Engineer: The target is the SecDF P1 head subdomain domain-containing protein: MLMMASPAIAQSNAETVVRFTGFLGDLRFSAEQLRAELDNATDDTAQVAIALDEDASAAFALFTRTHLNQPVTMFVCGETAAAPTITAEITSGFAITDPIERDRAAEIVDALNGLQPCPE

The starting nanobody, numbered sequentially along its chain, is: QVQLVESGGGLVQAGGSLRLSCAASGRTISDYTMGWFRQAQGKEREFVATISGSGGYTYYTNSVKGRFTISRDDATNTVYLQMNSLKPEDTAIYYCAAGADIPFILSTSEKDYDYWGQGTQVTVSS

Predicted structure:
């Protein structure tokens, strides 16, 4: 009795597109848990703005509360994007990257919105 | 520890402009993420704009993008909200707020802002 497989692209765990790491824990988000957009875009550069949904924001709030006065590292599509020290609990998870090359930012935004896999 | 005082509100015709000021004292604003919120009569207070303390990072709610600009002047310890192309829907009490500055992380939640001004009324007539 062979069962029909789950949708091919979702058969395994959803791809982690944003990850925060610290000494006390690791927090991972898939595209379903956030929205991304280009912000402050010019012809040459743009920033990637990332907004977590309600449930992901609650998880982020706990993560920031547990890492008060600790460094954490933010990864976007598997690459280090920031390494801030957490100085307060943040209850509405919103992050923004440094300006990067515009075409690269657009590829990342598509990946974070679940339209394609993270680039290389 | 930080006190915030808004000014610059008033009555303006639709399509007009206003510039709000938020004068801070007690602490330098470069140590804070600064934000503007607004509350229309009968509605919950909502996020308008934010600017990071150490970077140039800004973010705006969608309804004001392209019309409003947040800025700061560290020499006068003042945050501004330039409001252009005003609409009747922009009518509200506008509040300045200050919260912890964490690089690359911004907040649109009023719960993350610890210090608040008293507000300044903006009324946009049609």
């Amino acid at each position: 009795m062979l069962m029909m497989a789950s949708p091919a692209i979702a058969q395994s765990n959803a791809e982690t597109v944003v990850r925060f790491t610290g000494f006390l824990g690791d927090l991972r988000f898939s595209a379903e848990q956030l929205r991304a957009e280009l912000d402050n875009a010019t012809d040459d550069t743009a920033q990637v703005a990332i907004a977590l949904d309600e449930d992901a924001s609650a998880a982020f709030a706990l993560f920031t509360r547990t890492h008060l006065n600790q460094p954490v590292t933010m990864f976007v599509c598997g690459e280090t994007a920031a390494a801030p020290t957490i100085t307060a609990e943040i209850t509405s998870g919103f992050a923004i990257t440094d300006p990067i090359e515009r075409d690269r930012a657009a590829e990342i935004v598509d990946a974070l919105n679940g339209l394609q896999p993270c680039p290389e | 520890q930080v006190q915030l005082v808004e000014s610059g509100g008033g009555l303006v015709q639709a399509g007009g402009s206003l510039r709000l000021s938020c004068a801070a004292s007690g602490r330098t604003i470069s140590d804070y993420t600064m934000g503007w919120f607004r509350q229309a009569q009968g509605k919950e207070r909502e996020f308008v704009a934010t600017i990071s303390g150490s970077g140039g990072y800004t973010y705006y709610t969608n309804s004001v993008k392209g019309r409003f600009t947040i800025s700061r002047d560290d020499a006068t310890n003042t945050v501004y909200l330039q409001m252009n192309s005003l609409k009747p829907e922009d009518t509200a009490i506008y509040y300045c707020a200050a919260g912890a500055d964490i690089p690359f992380i911004l907040s649109t939640s009023e719960k993350d802002y610890d210090y608040w001004g008293q507000g300044t009324q903006v009324t946009v007539s049609s």

Analyst: All structures and binding effects here are computational predictions, not experimental measurements.

Engineer: Imagine a variant that differs from the starting binder only by Asp112→Leu. How would its affinity compare?

Analyst: Its predicted affinity is far lower. Asp112, in CDR3, rests against target Ile90 and Thr91, and hydrogen-bonds to Thr91 and the backbone of Thr91 and Ser92. Leucine's side chain cannot make those bonds, which probably explains why no reliable binding arrangement emerges. The starting binder remains the parent, our best design so far.

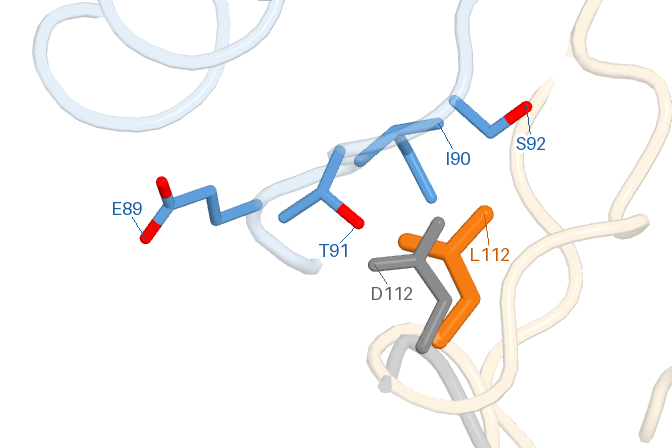
Asp112→Leu overlaid on the parent's pose near target Ile90, Thr91 and Ser92, with the old side chain gray, the new one orange and target residues blue. The close-ups each come from a single predicted structure, whose polar contacts are dashed; the text follows the consensus of the predictions, so the two can differ.

Engineer: Is the binder improved by Thr58→Asp with Tyr59→Arg, both in CDR2?

Analyst: It appears not; predicted binding worsens sharply. Tyr59 hydrogen-bonds to target Glu37 and leans on Phe94, while Thr58 grazes target Asp39, Asn40 and Ile96. The variant has no dependable pose. Losing the ring or placing an acid near Asp39 could each be responsible.

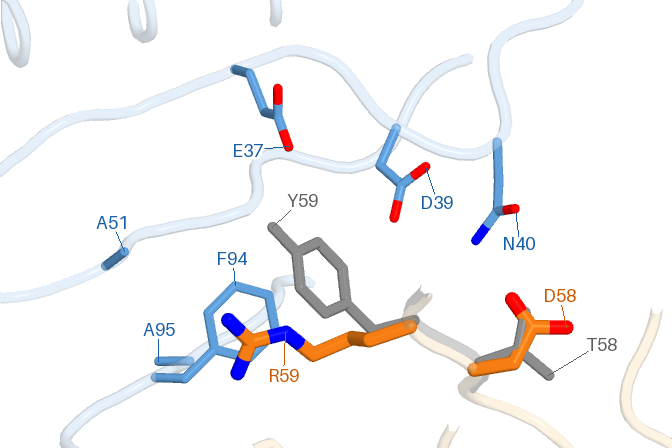
Thr58→Asp and Tyr59→Arg overlaid on the parent's pose near target Glu37, Asp39, Asn40 and Phe94.

Engineer: Is the CDR3 variant Ser107→Ala a stronger or weaker binder than the parent?

Analyst: Much weaker, as modelled. Ser107 only brushes target Ile90 and Ser92, yet with alanine the binder cannot be placed reliably. Such light contacts don't explain so large a loss.

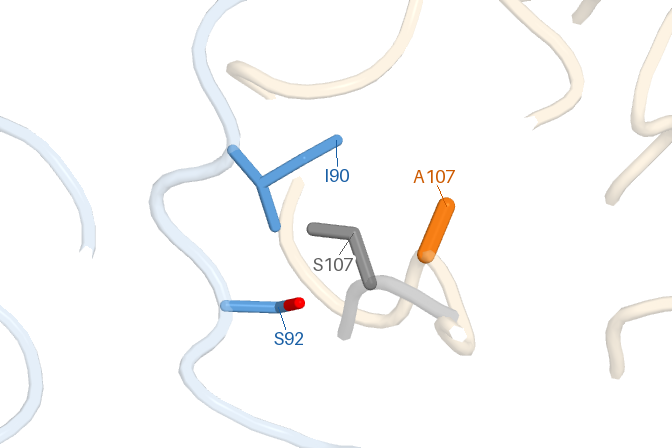
Ser107→Ala beside target Ile90 and Ser92.

Engineer: What would you expect from Pro103→Val, also in CDR3?

Analyst: Expect far weaker binding. Pro103 makes only glancing contact with target Pro84, but the valine variant finds no convincing fit. Proline restricts the backbone, so its role may be to shape the loop.

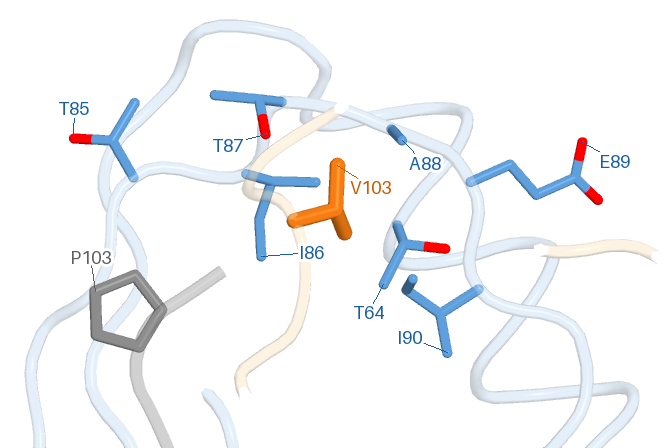
Pro103→Val overlaid on the parent's pose near target Thr85 through Ile90.

Engineer: Suppose Ser109→Ala were present. Would the binder become poorer?

Analyst: No, it is predicted to be about as good as before. Ser109, in CDR3, hydrogen-bonds to target Thr91 and sits against Ser92; alanine merely skims both. That hydrogen bond seems dispensable. With no gain, the parent stays.

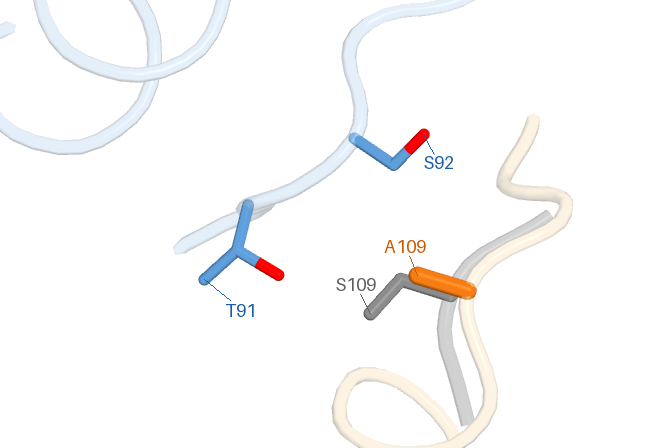
Ser109→Ala beside target Thr91 and Ser92.

Engineer: How would affinity compare with Ser109→Thr instead?

Analyst: Predicted affinity is roughly unchanged. Threonine keeps the bond to target Thr91 and adds side-chain and backbone bonds to Ser92, which the backbone of binder Thr108 now also engages. Such bonds may do little more than replace bonds to water. Serine stays.

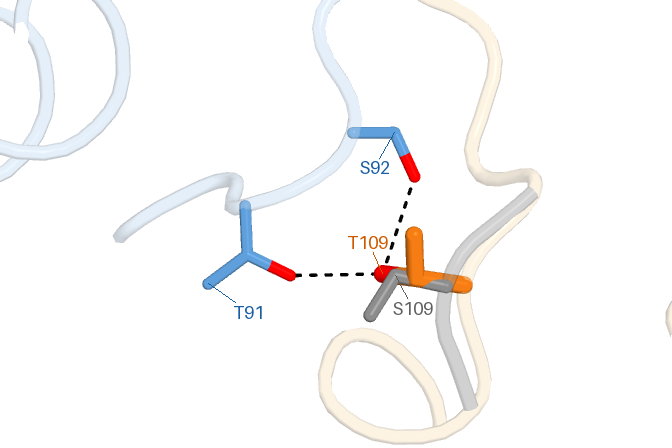
Ser109→Thr next to target Thr91 and Ser92.

Engineer: Does Thr58→Leu with Pro103→Gly improve the binder?

Analyst: It appears not; computed binding worsens. Leu58 grazes the same target residues as threonine, while Gly103 has no lasting contact. Binder Phe104 shifts from target Thr97 and Asp98 toward Met74 and Pro84, and the backbone of binder Asp101 gains a bond to target Thr87. That suggests a rearranged CDR3, though neither substitution is isolated.

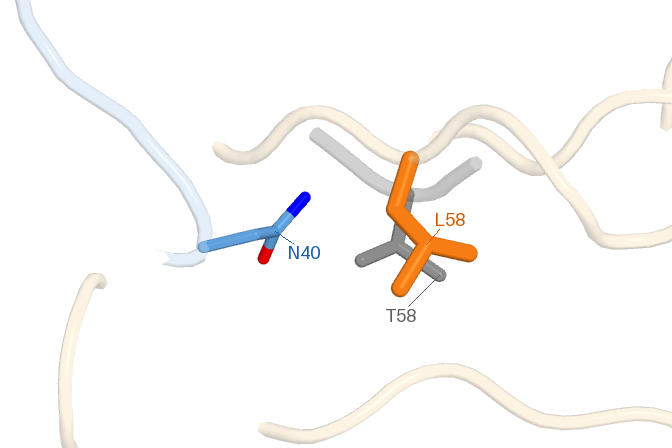
Thr58→Leu beside target Asn40.

Engineer: Is Tyr59→Trp stronger or weaker than the parent?

Analyst: Stronger, by prediction. Tryptophan gives up tyrosine's hydrogen bond to target Glu37 but spreads across Glu37, Asp39, Ala49 and Phe94. Covering more of these target strands apparently outweighs that loss, and the loss of binder Asp112's bond to the target Ser92 backbone. This variant becomes the parent.

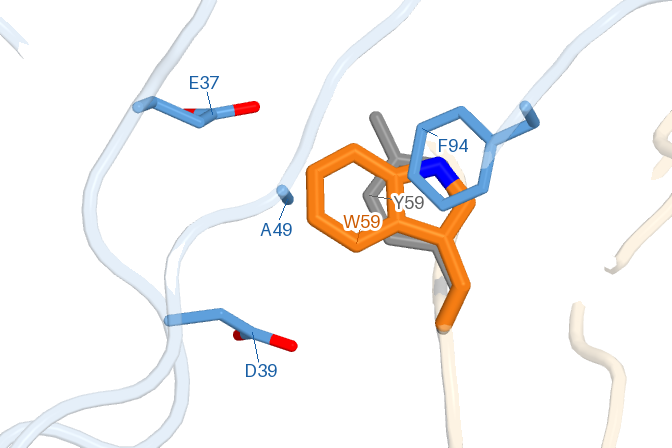
Tyr59→Trp among target Glu37, Asp39, Ala49 and Phe94.

Engineer: What would you expect if Thr108→Ile were applied to CDR3?

Analyst: Expect much weaker binding. Thr108 hydrogen-bonds to target Ser92, whereas Ile108 lies against target Gln47, and binder Ile105 leaves target Phe60. The switch of partners suggests that this loop sequence seats differently with isoleucine. We keep the parent.

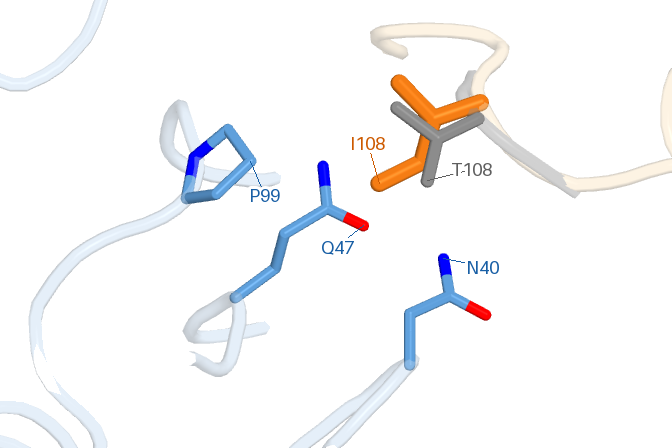
Thr108→Ile, with the parent overlaid on the variant's pose, near target Asn40, Gln47 and Pro99.

Engineer: Suppose it carried Pro103→Glu and Thr108→Met. Would it be poorer?

Analyst: Yes, far poorer in the prediction, with no trustworthy pose. The pair removes both proline's backbone restraint and the hydroxyl near target Ser92, and their effects can't be separated.

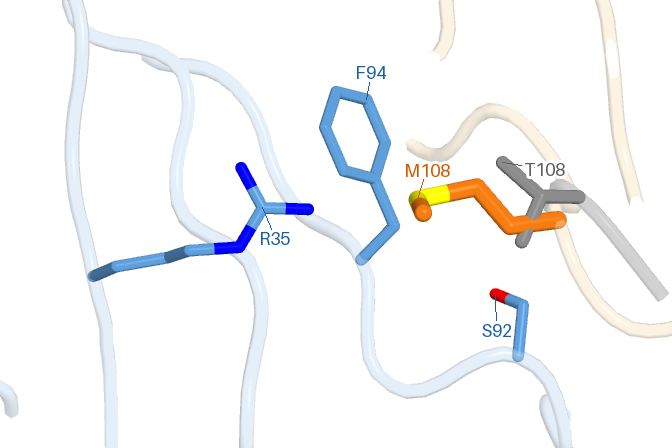
Thr108→Met near target Arg35, Ser92 and Phe94.

Engineer: Imagine only Trp59→Arg. How would affinity compare?

Analyst: Predicted affinity is far lower, and the binding arrangement is uncertain. Arginine might seem suited to target Glu37 and Asp39, but Trp59 also covers Ala49 and Phe94. Both arginine variants fare badly, suggesting that a broad aromatic face matters more here than opposite charge.

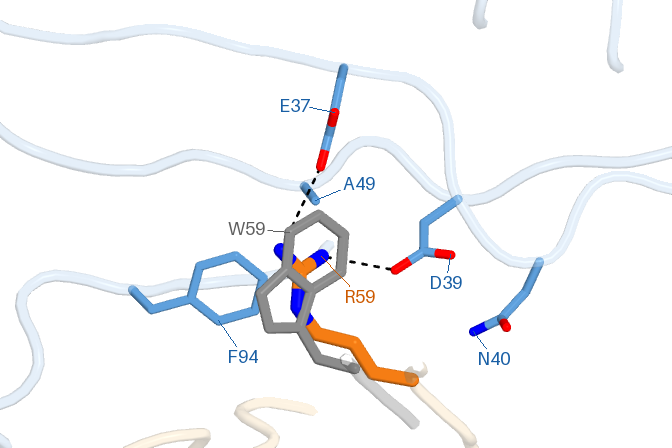
Trp59→Arg near target Glu37, Asp39, Ala49 and Phe94.

Engineer: Is the binder improved by Ile105→Pro with Asp112→Phe?

Analyst: It appears not; modelled binding falls steeply, with no credible pose. Ile105 contacts target Phe60 and Ile90 and lies between binder residues 104 and 106, whose backbones bond to the target's Phe94–Ile96 strand. Proline could distort that pairing, while phenylalanine forfeits Asp112's bonds to target Thr91. Either might suffice.

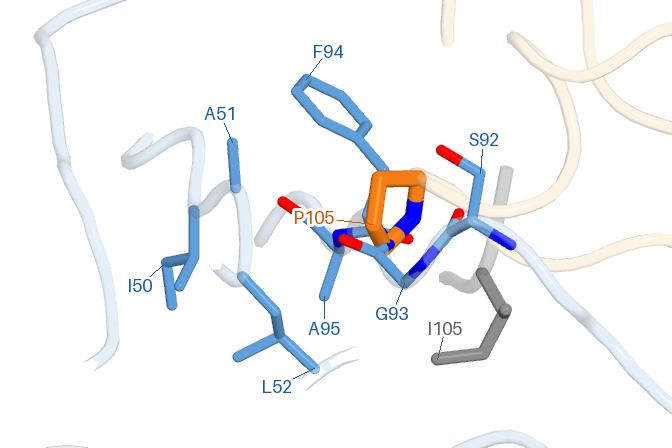
Ile105→Pro overlaid on the parent's pose near target Leu52, Phe94 and Ala95.

Engineer: Is Asp101→His, in CDR3, stronger or weaker?

Analyst: Far weaker, computationally. Asp101 has only marginal contact with target Thr87, yet histidine leaves the binder without a clear placement. The contacts offer no explanation.

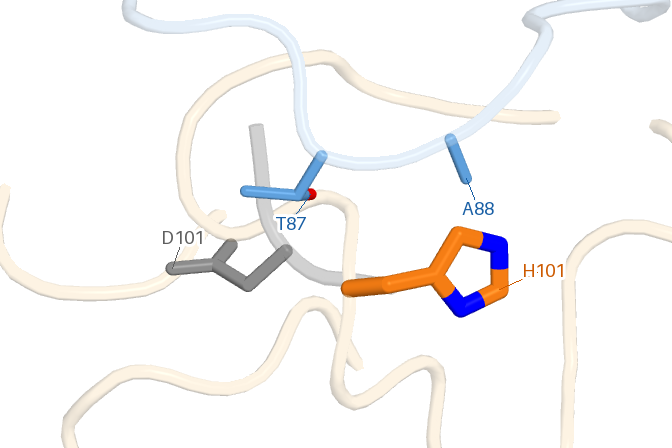
Asp101→His beside target Thr87 and Ala88.

Engineer: What would you expect from Trp59→Tyr together with Ile102→Phe?

Analyst: Expect far weaker binding. The reversion gives up tryptophan's wider coverage, and Ile102 normally nestles among target Pro84, Ile86 and Ile90. No reliable pose remains. Since the starting binder accommodates Tyr59, I suspect the phenylalanine ring fits poorly, but it isn't tried alone.

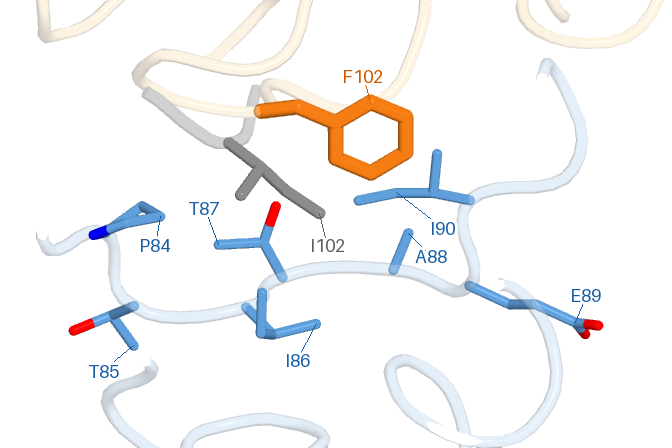
Ile102→Phe near target Pro84, Ile86 and Ile90.

Engineer: Suppose Phe104→Gly and Thr108→Ile were both present. Would the binder be poorer?

Analyst: No, it is predicted to be better. Gly104 loses the ring's contacts with target Ala82 and Asp98 but keeps the backbone bond to Ile96. Ile108 bonds to target Ser92 through its backbone. Binder Tyr57 gains contact with target Asp98, and binder Asp112 regains its bond to the Ser92 backbone.

Engineer: How does that square with Thr108→Ile alone?

Analyst: The two variants differ only at position 104, so glycine makes the difference when Ile108 is present, perhaps by giving the loop room to settle. Its effect alone is unknown. Both substitutions enter the parent.

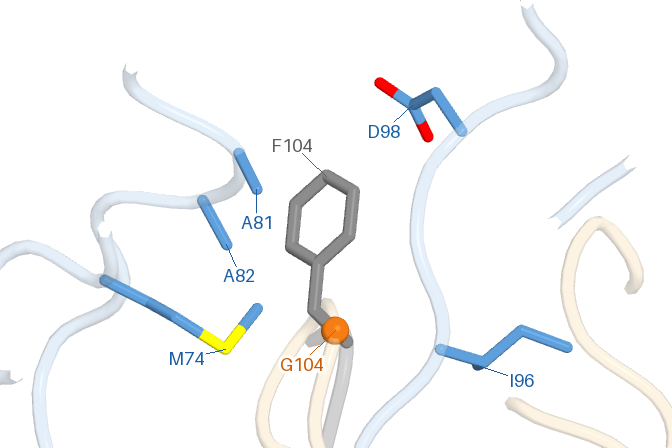
Phe104→Gly near target Met74, Ala82, Ile96 and Asp98.

Engineer: Imagine adding Ser107→Leu. How would affinity compare?

Analyst: Predicted affinity is higher. In this parent Ser107 hydrogen-bonds to target Ser92; leucine instead presses against target Ile90. Binder Tyr57 gains target Gln47 and Pro99, and binder Ile108 settles against Ser92, although binder Ile102 and Ile105 lose target Ile86 and Ile90, respectively. Leucine's nonpolar reach may repay the lost hydroxyl in a way alanine's cannot, though the parents differ. Leu107 is carried forward.

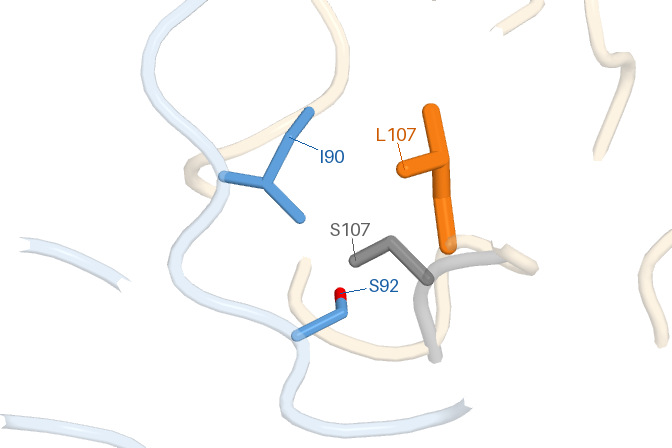
Ser107→Leu beside target Ile90 and Ser92.

Engineer: Does Ile102→Leu with Pro103→Tyr improve it?

Analyst: It appears not; predicted binding is much worse, with no settled pose. In the parent both residues contact target Pro84, and Ile102 also meets Ile90. Every variant replacing either residue has lost ground, suggesting that their shapes matter, though this pair can't apportion blame.

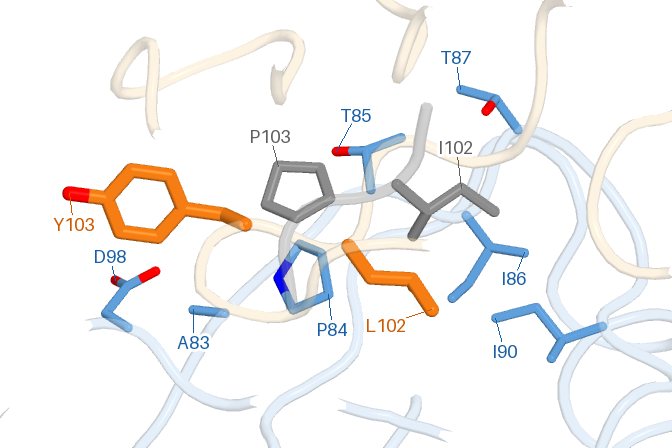
Ile102→Leu and Pro103→Tyr near target Pro84, Ile86 and Ile90.

Engineer: Is Ser109→Asp stronger or weaker than the parent?

Analyst: Neither; it is modelled as about on par. Aspartate preserves serine's bond to target Thr91 and its backbone bond and contact with Ser92, while lying closer against Thr91. As with alanine and threonine, little seems to depend on this side chain, so serine stays.

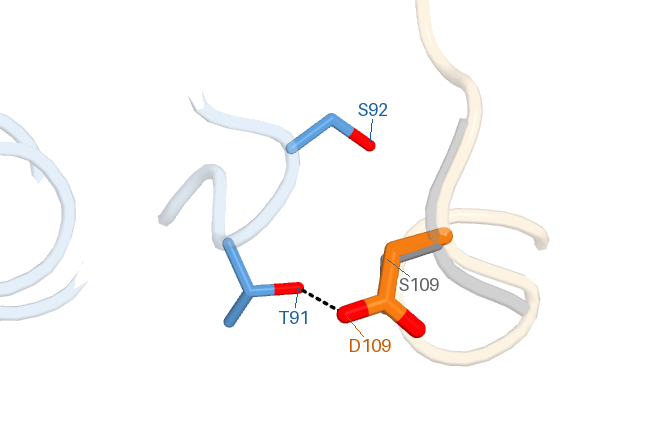
Ser109→Asp alongside target Thr91 and Ser92.

Engineer: Which design is best overall?

Analyst: The one carrying Tyr59→Trp, Phe104→Gly, Ser107→Leu and Thr108→Ile. It is predicted to bind far better than the start, with a confidently modelled interface.

Its sequence is: QVQLVESGGGLVQAGGSLRLSCAASGRTISDYTMGWFRQAQGKEREFVATISGSGGYTWYTNSVKGRFTISRDDATNTVYLQMNSLKPEDTAIYYCAAGADIPGILLISEKDYDYWGQGTQVTVSS

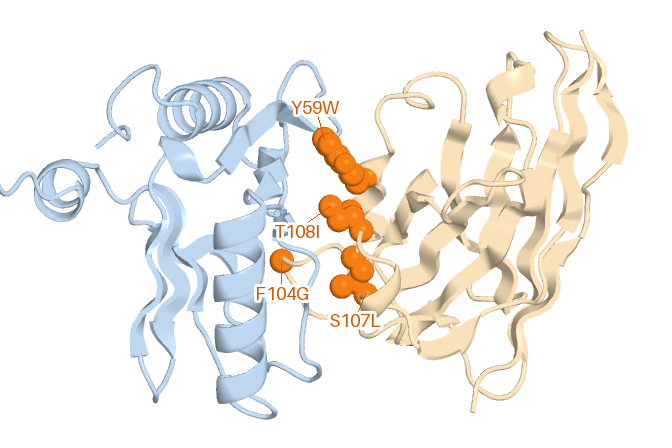
The final complex, with the target pale blue, the binder pale orange and side chains that differ from the start as orange spheres.

Engineer: What does this target want from a binder?

Analyst: The predictions favor a CDR3 that pairs with the target's strand, through backbone bonds from binder Gly104 to Ile96 and from Leu106 to Phe94. Nonpolar side chains surround that pairing: binder Ile102 and Pro103 at target Pro84, Ile105 at Phe60 and Ala95, Leu106 at Phe94 and Ile96, and Leu107 at Ile90. Ile108 is favored only in combination with Gly104.

They also favor a large aromatic at binder position 59, best tryptophan, and binder Asp112 bonding to target Thr91 and Ser92. Binder Tyr57 bonds to target Asp98 and framework Lys65 forms a salt bridge with target Glu37, though neither is varied. Position 109 tolerates alanine, threonine or aspartate.

The predictions argue against arginine at 59, hydrophobic residues at 112, alanine at 107, histidine at 101 and replacing Pro103. Variants altering Ile102 or putting proline at 105 also fare badly, though always alongside another substitution.